The target was ribosome-binding factor A from Geobacter sp., a protein that assists maturation of the small ribosomal subunit. Its site comprised an N-terminal helix, the edge of a β-sheet with adjoining loops, and a C-terminal helix.

The target sequence, possibly one domain of the protein, was: MVKRSDKVGEEIHKIISELLIKGLKDPRIGFLTITGVKMTPDLRQATVYFTVHGSDEDKKNSEAGLNSAKGYIRKEIGQALKMRFVPEVLFKYDTSLDYGQHIESILKEIGATDDGEQS

The starting design, a 93-residue, three-helix minibinder, was: HEEEELKKLKEEIEEIFEKIQKVFEKIMKKAAKLGPEAEEEEKEAVDWMIKAKDLVFYFLQKYEKGISVRTARRIRNALRKVLRRLERILRRL

Computed backbone of the complex, before any changes:
């Protein structure tokens, strides 16, 4: 059984990833990815974990850019999920990277396309 | 031997990703001009771009810590497929 907070966290993760691809044009935001979203059980706070490829300066700039865009990000979350109370968004740098199973899933999905499987 | 092959793969991955970004930008620009009739193509391209970004990020992090040549080749080959998919989307628009 998946908790509602976990499901909402997964939805927020997808929304923010799409925003990073399509909408956030802040030059301070470097090459980064969202590694996870952890919701409080009452759905009032979302901690958004991210990591950045680059220097310590790139990390600081990306964190500043994400924090500057926080209002916009919350607005988009509220609209996409139709939430009565849009959660507070906190960005936290993640030094732990556990993408192994996620990456294998992506590689399998791509390999099962029109060109056949790759492995 | 293995370090030299990984360096070549890194260069290829970075080059392919740059091409992916360029094609993606063209798709997004064209989809914006076409509006709702390109909605499915836009969504598909965004999904492919997210996958490509995740693969490149993983490769770059593991490159510093040690990644097998086999895994690096799989990532390179997957990125080539993403590029072809995006090019196909662009041609449909």

All structures, and all judgments of whether binding rose, fell or stayed level, were computed rather than measured. Each step mutated the best design so far and was compared with it. Mutated residues always belonged to the binder, and their contact partners to the target.

The first step was p.Phe17Tyr/p.Glu42Asp/p.Gln61Asn. Phe17, in helix 1, lay against target Phe31; in helix 2, Glu42 formed a salt bridge with Lys22 and Gln61 grazed Thr51 and Val52. For this combination, predicted binding was higher, and it became the best design so far. Tyr17 and Asp42 kept their partners, although Asp42 neared the like-charged Glu18, and Asn61 brushed His53. These small shifts did not explain the gain.

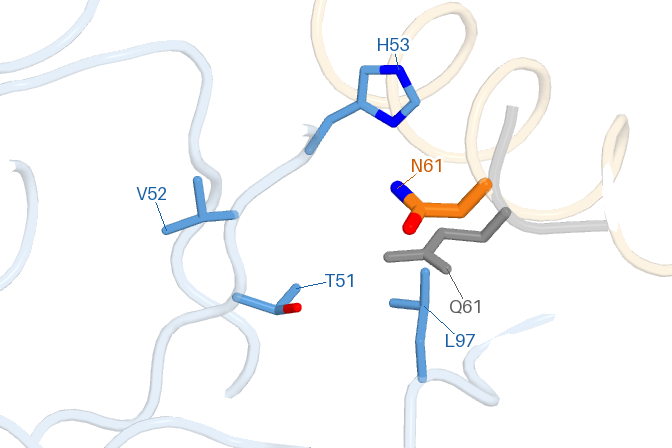
The p.Gln61Asn site beside target Thr51, Val52, His53 and Leu97, with the old side chain gray, the new one orange and target residues blue. In every panel, a dashed line is a polar contact in that particular model; only those that persist from model to model count as bonds in the text.

Next, p.Arg76Leu replaced a helix 3 arginine that only skimmed target Glu117. Our calculations indicated that it was neutral toward complex formation, and it was not kept. Leu76 had no stable partner, suggesting that this peripheral charge contributed little.

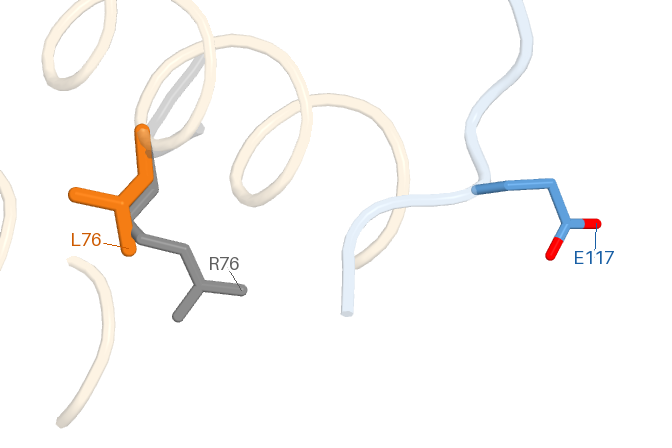
The p.Arg76Leu site and target Glu117.

In p.Tyr17Trp/p.Arg76His/p.Arg85Gly, the tyrosine had rested on target Phe31, while the helix 3 arginines had lightly touched Glu117 and Ile110, respectively. Predicted binding held, and the design stayed unchanged. Trp17 still met Phe31, whereas His76 and Gly85 made no lasting contact. Apparently a larger ring added little and both arginines were dispensable.

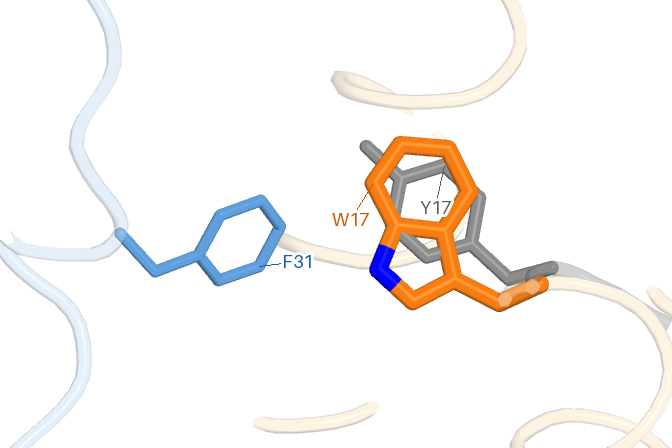
The p.Tyr17Trp site and target Phe31.

The step p.Val46Ile/p.Lys53Glu/p.Tyr58Phe/p.Lys62Glu altered helix 2. Val46 had contacted target Glu18 and Lys22, and Tyr58 Gly100 and Ile103. Lys53 had packed against Ile21 and Phe31 and hydrogen-bonded to the Leu32 backbone, while Lys62 had no regular partner. Modelled binding was lower, and the set was dropped. Ile46 kept its contacts and Phe58 lay on Tyr99 and Ile103, but Glu53 retained only Ile21. A carboxylate cannot donate a hydrogen bond to a backbone carbonyl, making this charge reversal a plausible, though unisolated, cause.

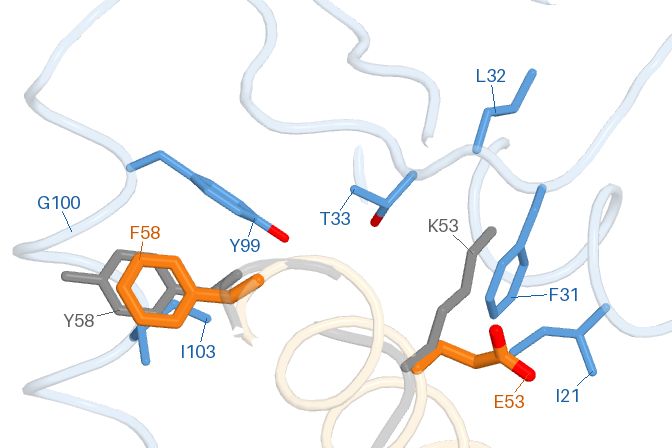
The p.Tyr58Phe and p.Lys53Glu sites with target Ile21, Phe31, Leu32, Thr33, Tyr99, Gly100 and Ile103.

The mutation p.Phe57Val changed a helix 2 residue that spanned target Phe31, Leu32, Thr33, Thr51, Val52 and His53. Our calculations indicated that it strongly favored complex formation, and it was carried forward. Val57 touched only Phe31 and Thr33. Nearby, binder Lys53 traded Ile21 for Thr33, Val46 reached Ile21, and Asp54 lost its hydrogen bond to Thr33. The ring had perhaps been too bulky for the sheet edge, so that a smaller side chain let the helix settle. An extensive contact need not be a favorable one.

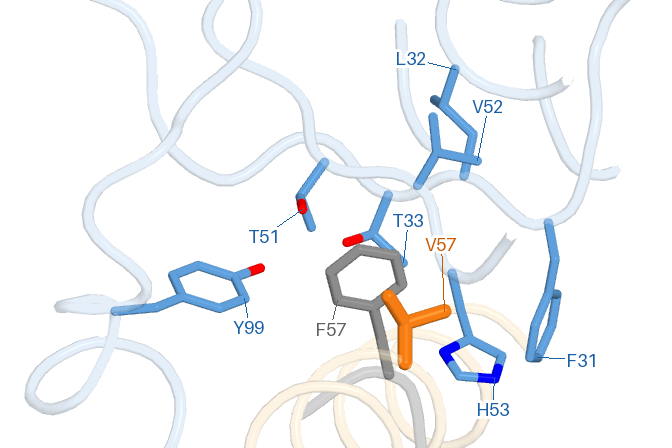
The p.Phe57Val site with target Phe31, Leu32, Thr33, Thr51, Val52, His53 and Tyr99.

The following step, p.Arg70Ser, concerned a helix 3 arginine salt-bridged to target Asp114. Predicted binding held, and the mutation was set aside. Ser70 hydrogen-bonded to the same aspartate. Salt bridges exposed to water often yield little net energy, which may have applied here.

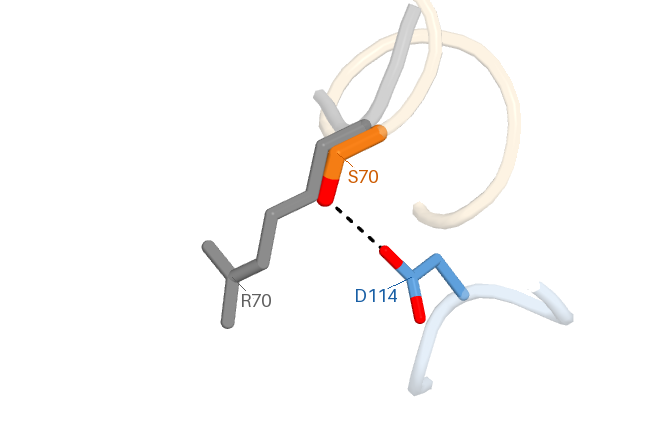
The p.Arg70Ser site and target Asp114.

Before p.Tyr17Lys/p.Phe24Tyr/p.Leu60Phe/p.Arg73Ala, these residues lay against target Phe31, Ile21, His53 and Asp114, respectively. For this set, computed binding was much lower, and it was discarded. Lys17, Tyr24 and Phe60 kept those partners, but Ala73 lost Asp114, and binder Met28 left Lys22. A hydroxyl beside the nonpolar Ile21 or extra bulk beside His53 might have disturbed the fit, but no single cause could be assigned.

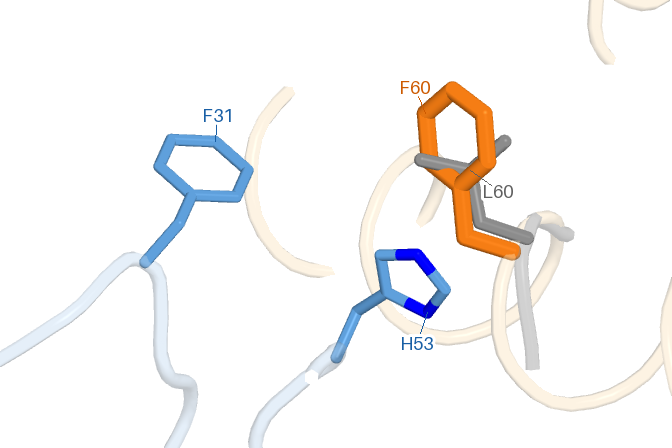
The p.Leu60Phe site with target Phe31 and His53.

With p.Asp54Glu, the step lengthened a helix 2 side chain that touched target Thr33 and Ile106 and hydrogen-bonded to His102. Our calculations indicated no real effect on complex formation, so aspartate stayed. Glu54 preserved these interactions, suggesting room for either acid.

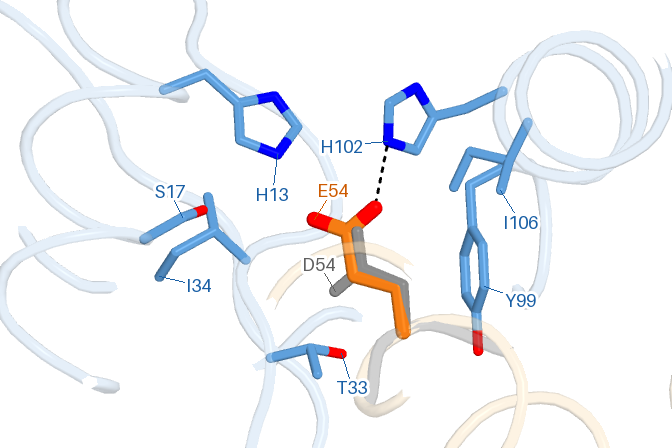
The p.Asp54Glu site amid target residues including Thr33, His102 and Ile106.

The step p.Lys8Arg/p.Lys30Arg/p.Met49Ala combined two helix 1 lysines lacking stable partners with a helix 2 methionine that packed against target Ile21. Predicted binding worsened sharply, and the set was rejected. The binder could no longer be placed reliably on the target. Because the lysine exchanges were conservative and outside the interface, suspicion fell on position 49.

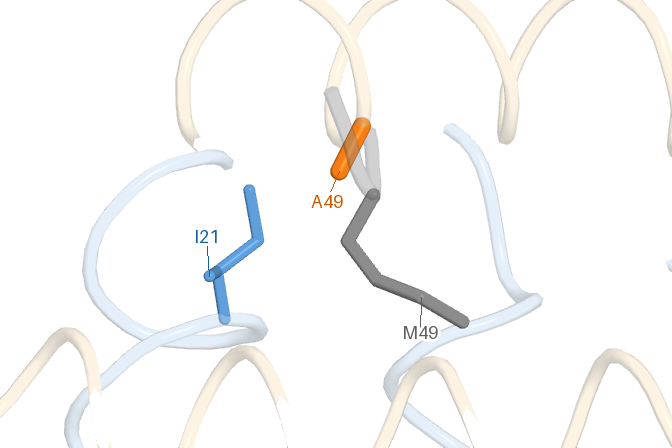
The p.Met49Ala site and target Ile21.

In p.Tyr17Ser/p.Arg70Lys/p.Arg76Asn, Tyr17 had contacted target Phe31, Arg70 had paired with Asp114, and Arg76 had been free. For this variant, expected binding was steady, and it was not adopted. None of the new residues engaged the target consistently. The ring at position 17 thus appeared optional, despite its contact.

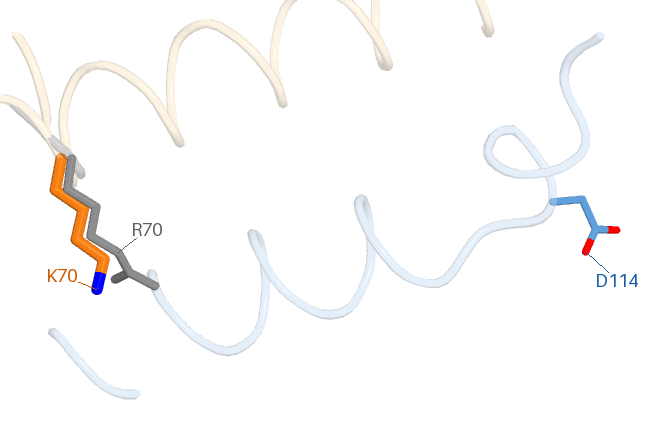
The p.Arg70Lys site and target Asp114.

The next step applied p.Met49Ala alone, shortening the side chain that covered target Ile21. Our calculations indicated that it strongly disfavored complex formation, and methionine was retained. Again no reliable binding arrangement emerged, so this mutation sufficed to account for the earlier loss. Alanine was probably too short to bury Ile21, although methionine may also have supported the binder's own fold.

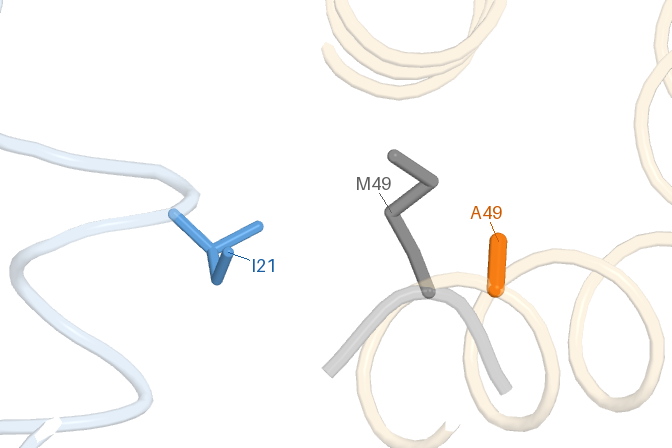
Target Ile21 beside the p.Met49Ala site.

Then p.Arg70Lys was tried by itself at the salt bridge to target Asp114. Modelled binding held, and arginine remained. Lys70 kept the charge but not the contact, further evidence that the pairing mattered little.

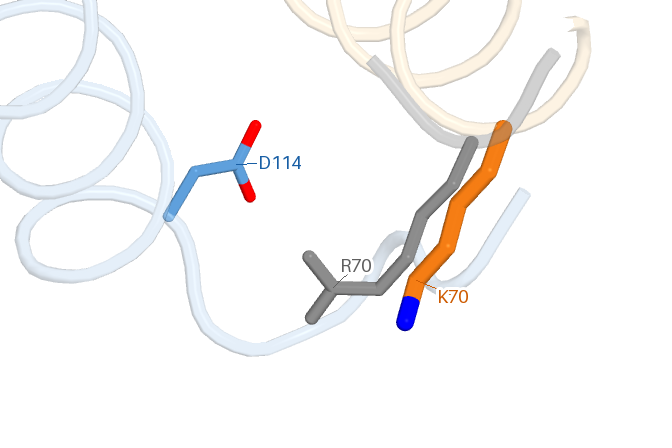
Target Asp114 beside the p.Arg70Lys site.

The step p.His1Asn/p.Glu12Gln/p.Ala31Val/p.Arg70Ser changed the N-terminal residue and two helix 1 residues, all without regular target partners, plus the arginine paired with target Asp114. Predicted binding was higher, and this became the best design so far. None of the new side chains made a stable contact, so the interface offered no explanation. Since p.Arg70Ser alone had been neutral, the other mutations or the combination may have acted through the binder's fold.

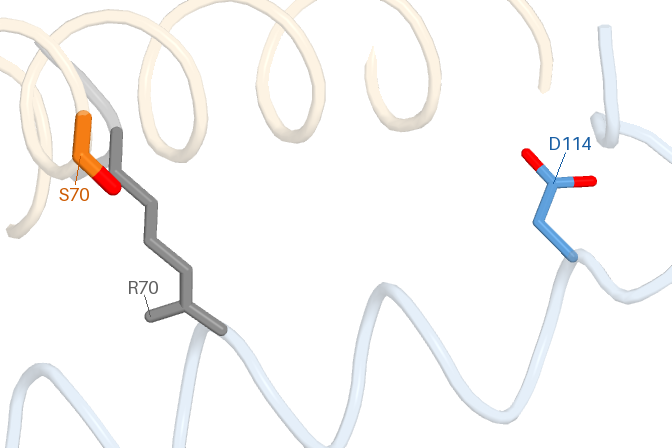
Target Asp114 beside the p.Arg70Ser site.

In p.Asp47Thr/p.Val56Gln/p.Tyr58Lys/p.Leu60Lys, all in helix 2, Asp47 had sat near the like-charged target Glu18. Val56 had packed against Phe31, Tyr58 against Tyr99 and Ile103, and Leu60 against Phe31 and His53. Our calculations indicated that the set greatly disfavored complex formation, and it was dropped. Thr47 and Gln56 made no lasting contact, Lys60 kept only His53, and binder Leu55 lost Ile103. Lys58 retained its partners and added a hydrogen bond to His102. Placing polar groups on a largely hydrophobic face, and uncovering part of Phe31, probably outweighed that bond.

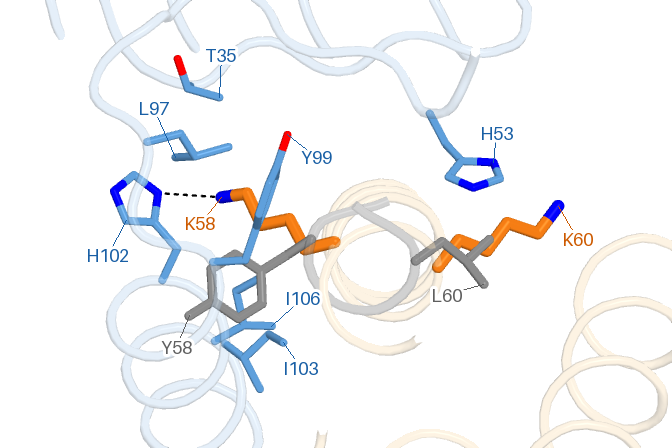
The p.Tyr58Lys and p.Leu60Lys sites amid target residues including His53, Tyr99, His102 and Ile103.

The mutation p.Lys81Arg replaced a helix 3 lysine lying against target Ile110 and Asp114. Predicted binding held, and lysine stayed. Arg81 kept Ile110 and formed a salt bridge with Asp114, another ion pair at this edge that seemed to bring little.

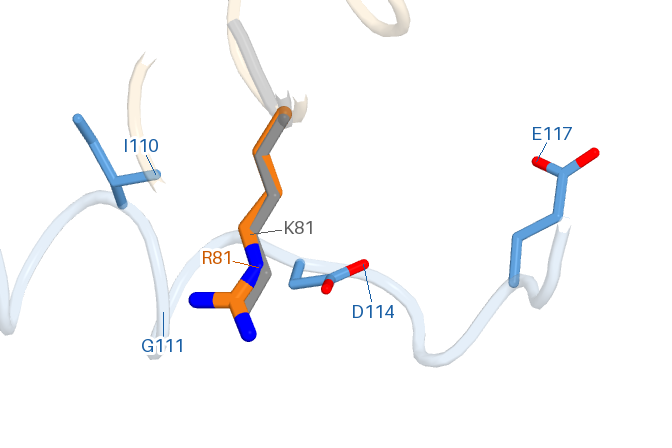
The p.Lys81Arg site with target Ile110, Gly111, Asp114 and Glu117.

The step p.Asp47Gln removed the helix 2 negative charge near target Glu18. Computed binding was steady, and the mutation was not kept. Gln47 hydrogen-bonded to Glu18, but the repulsion it replaced had presumably been weakened by solvent already.

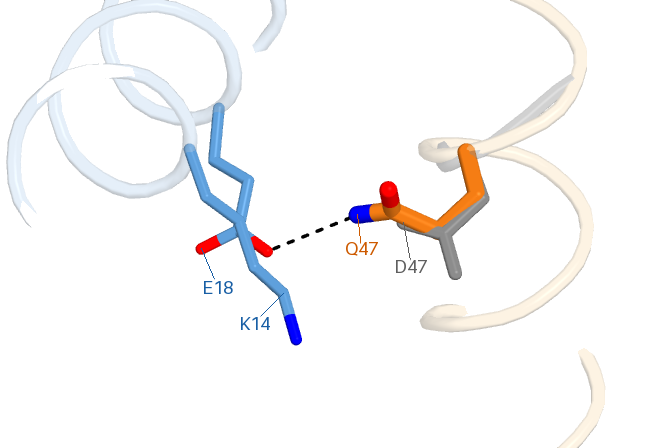
The p.Asp47Gln site with target Lys14 and Glu18.

The best design overall carried p.His1Asn/p.Glu12Gln/p.Phe17Tyr/p.Ala31Val/p.Glu42Asp/p.Phe57Val/p.Gln61Asn/p.Arg70Ser. It was predicted to bind far better than the starting design, with a confidently modelled interface.

Its sequence was: NEEEELKKLKEQIEEIYEKIQKVFEKIMKKVAKLGPEAEEEDKEAVDWMIKAKDLVVYFLNKYEKGISVSTARRIRNALRKVLRRLERILRRL

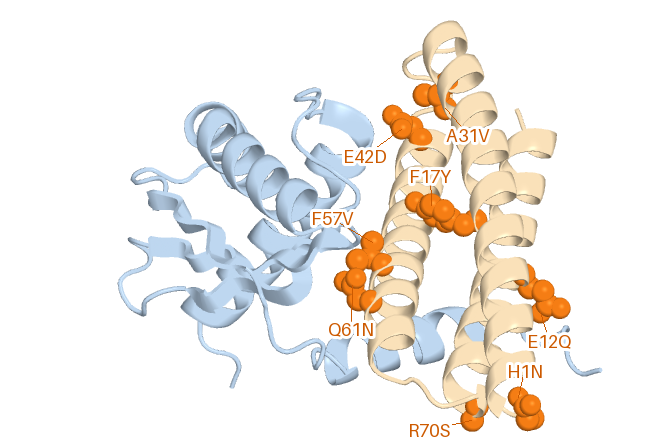
The final complex, with the target pale blue, the binder pale orange and side chains differing from the start as orange spheres.

Overall, the predictions favored a closely fitted, largely hydrophobic helix 2. The clearest preferences were a long nonpolar side chain at binder position 49, methionine rather than alanine, against target Ile21, and a compact one at 57, valine rather than phenylalanine, against Phe31 and Thr33. Grouped mutations suggested keeping binder Val56 and Leu60 on target Phe31, Tyr58 on Tyr99 and Ile103, and Lys53 at the Leu32 backbone. Either acid served at position 54, facing His102. Binder Ile50, Lys51 and Leu55 also packed against the target's helices, but were never varied.

The predictions disfavored truncating position 49, bulk at 57 and, less certainly, an acid at 53 or polar replacements along the hydrophobic face. Binder position 17 was permissive, and adjusting charge pairs near target Glu18, Asp114 or Glu117 brought no predicted gain on its own.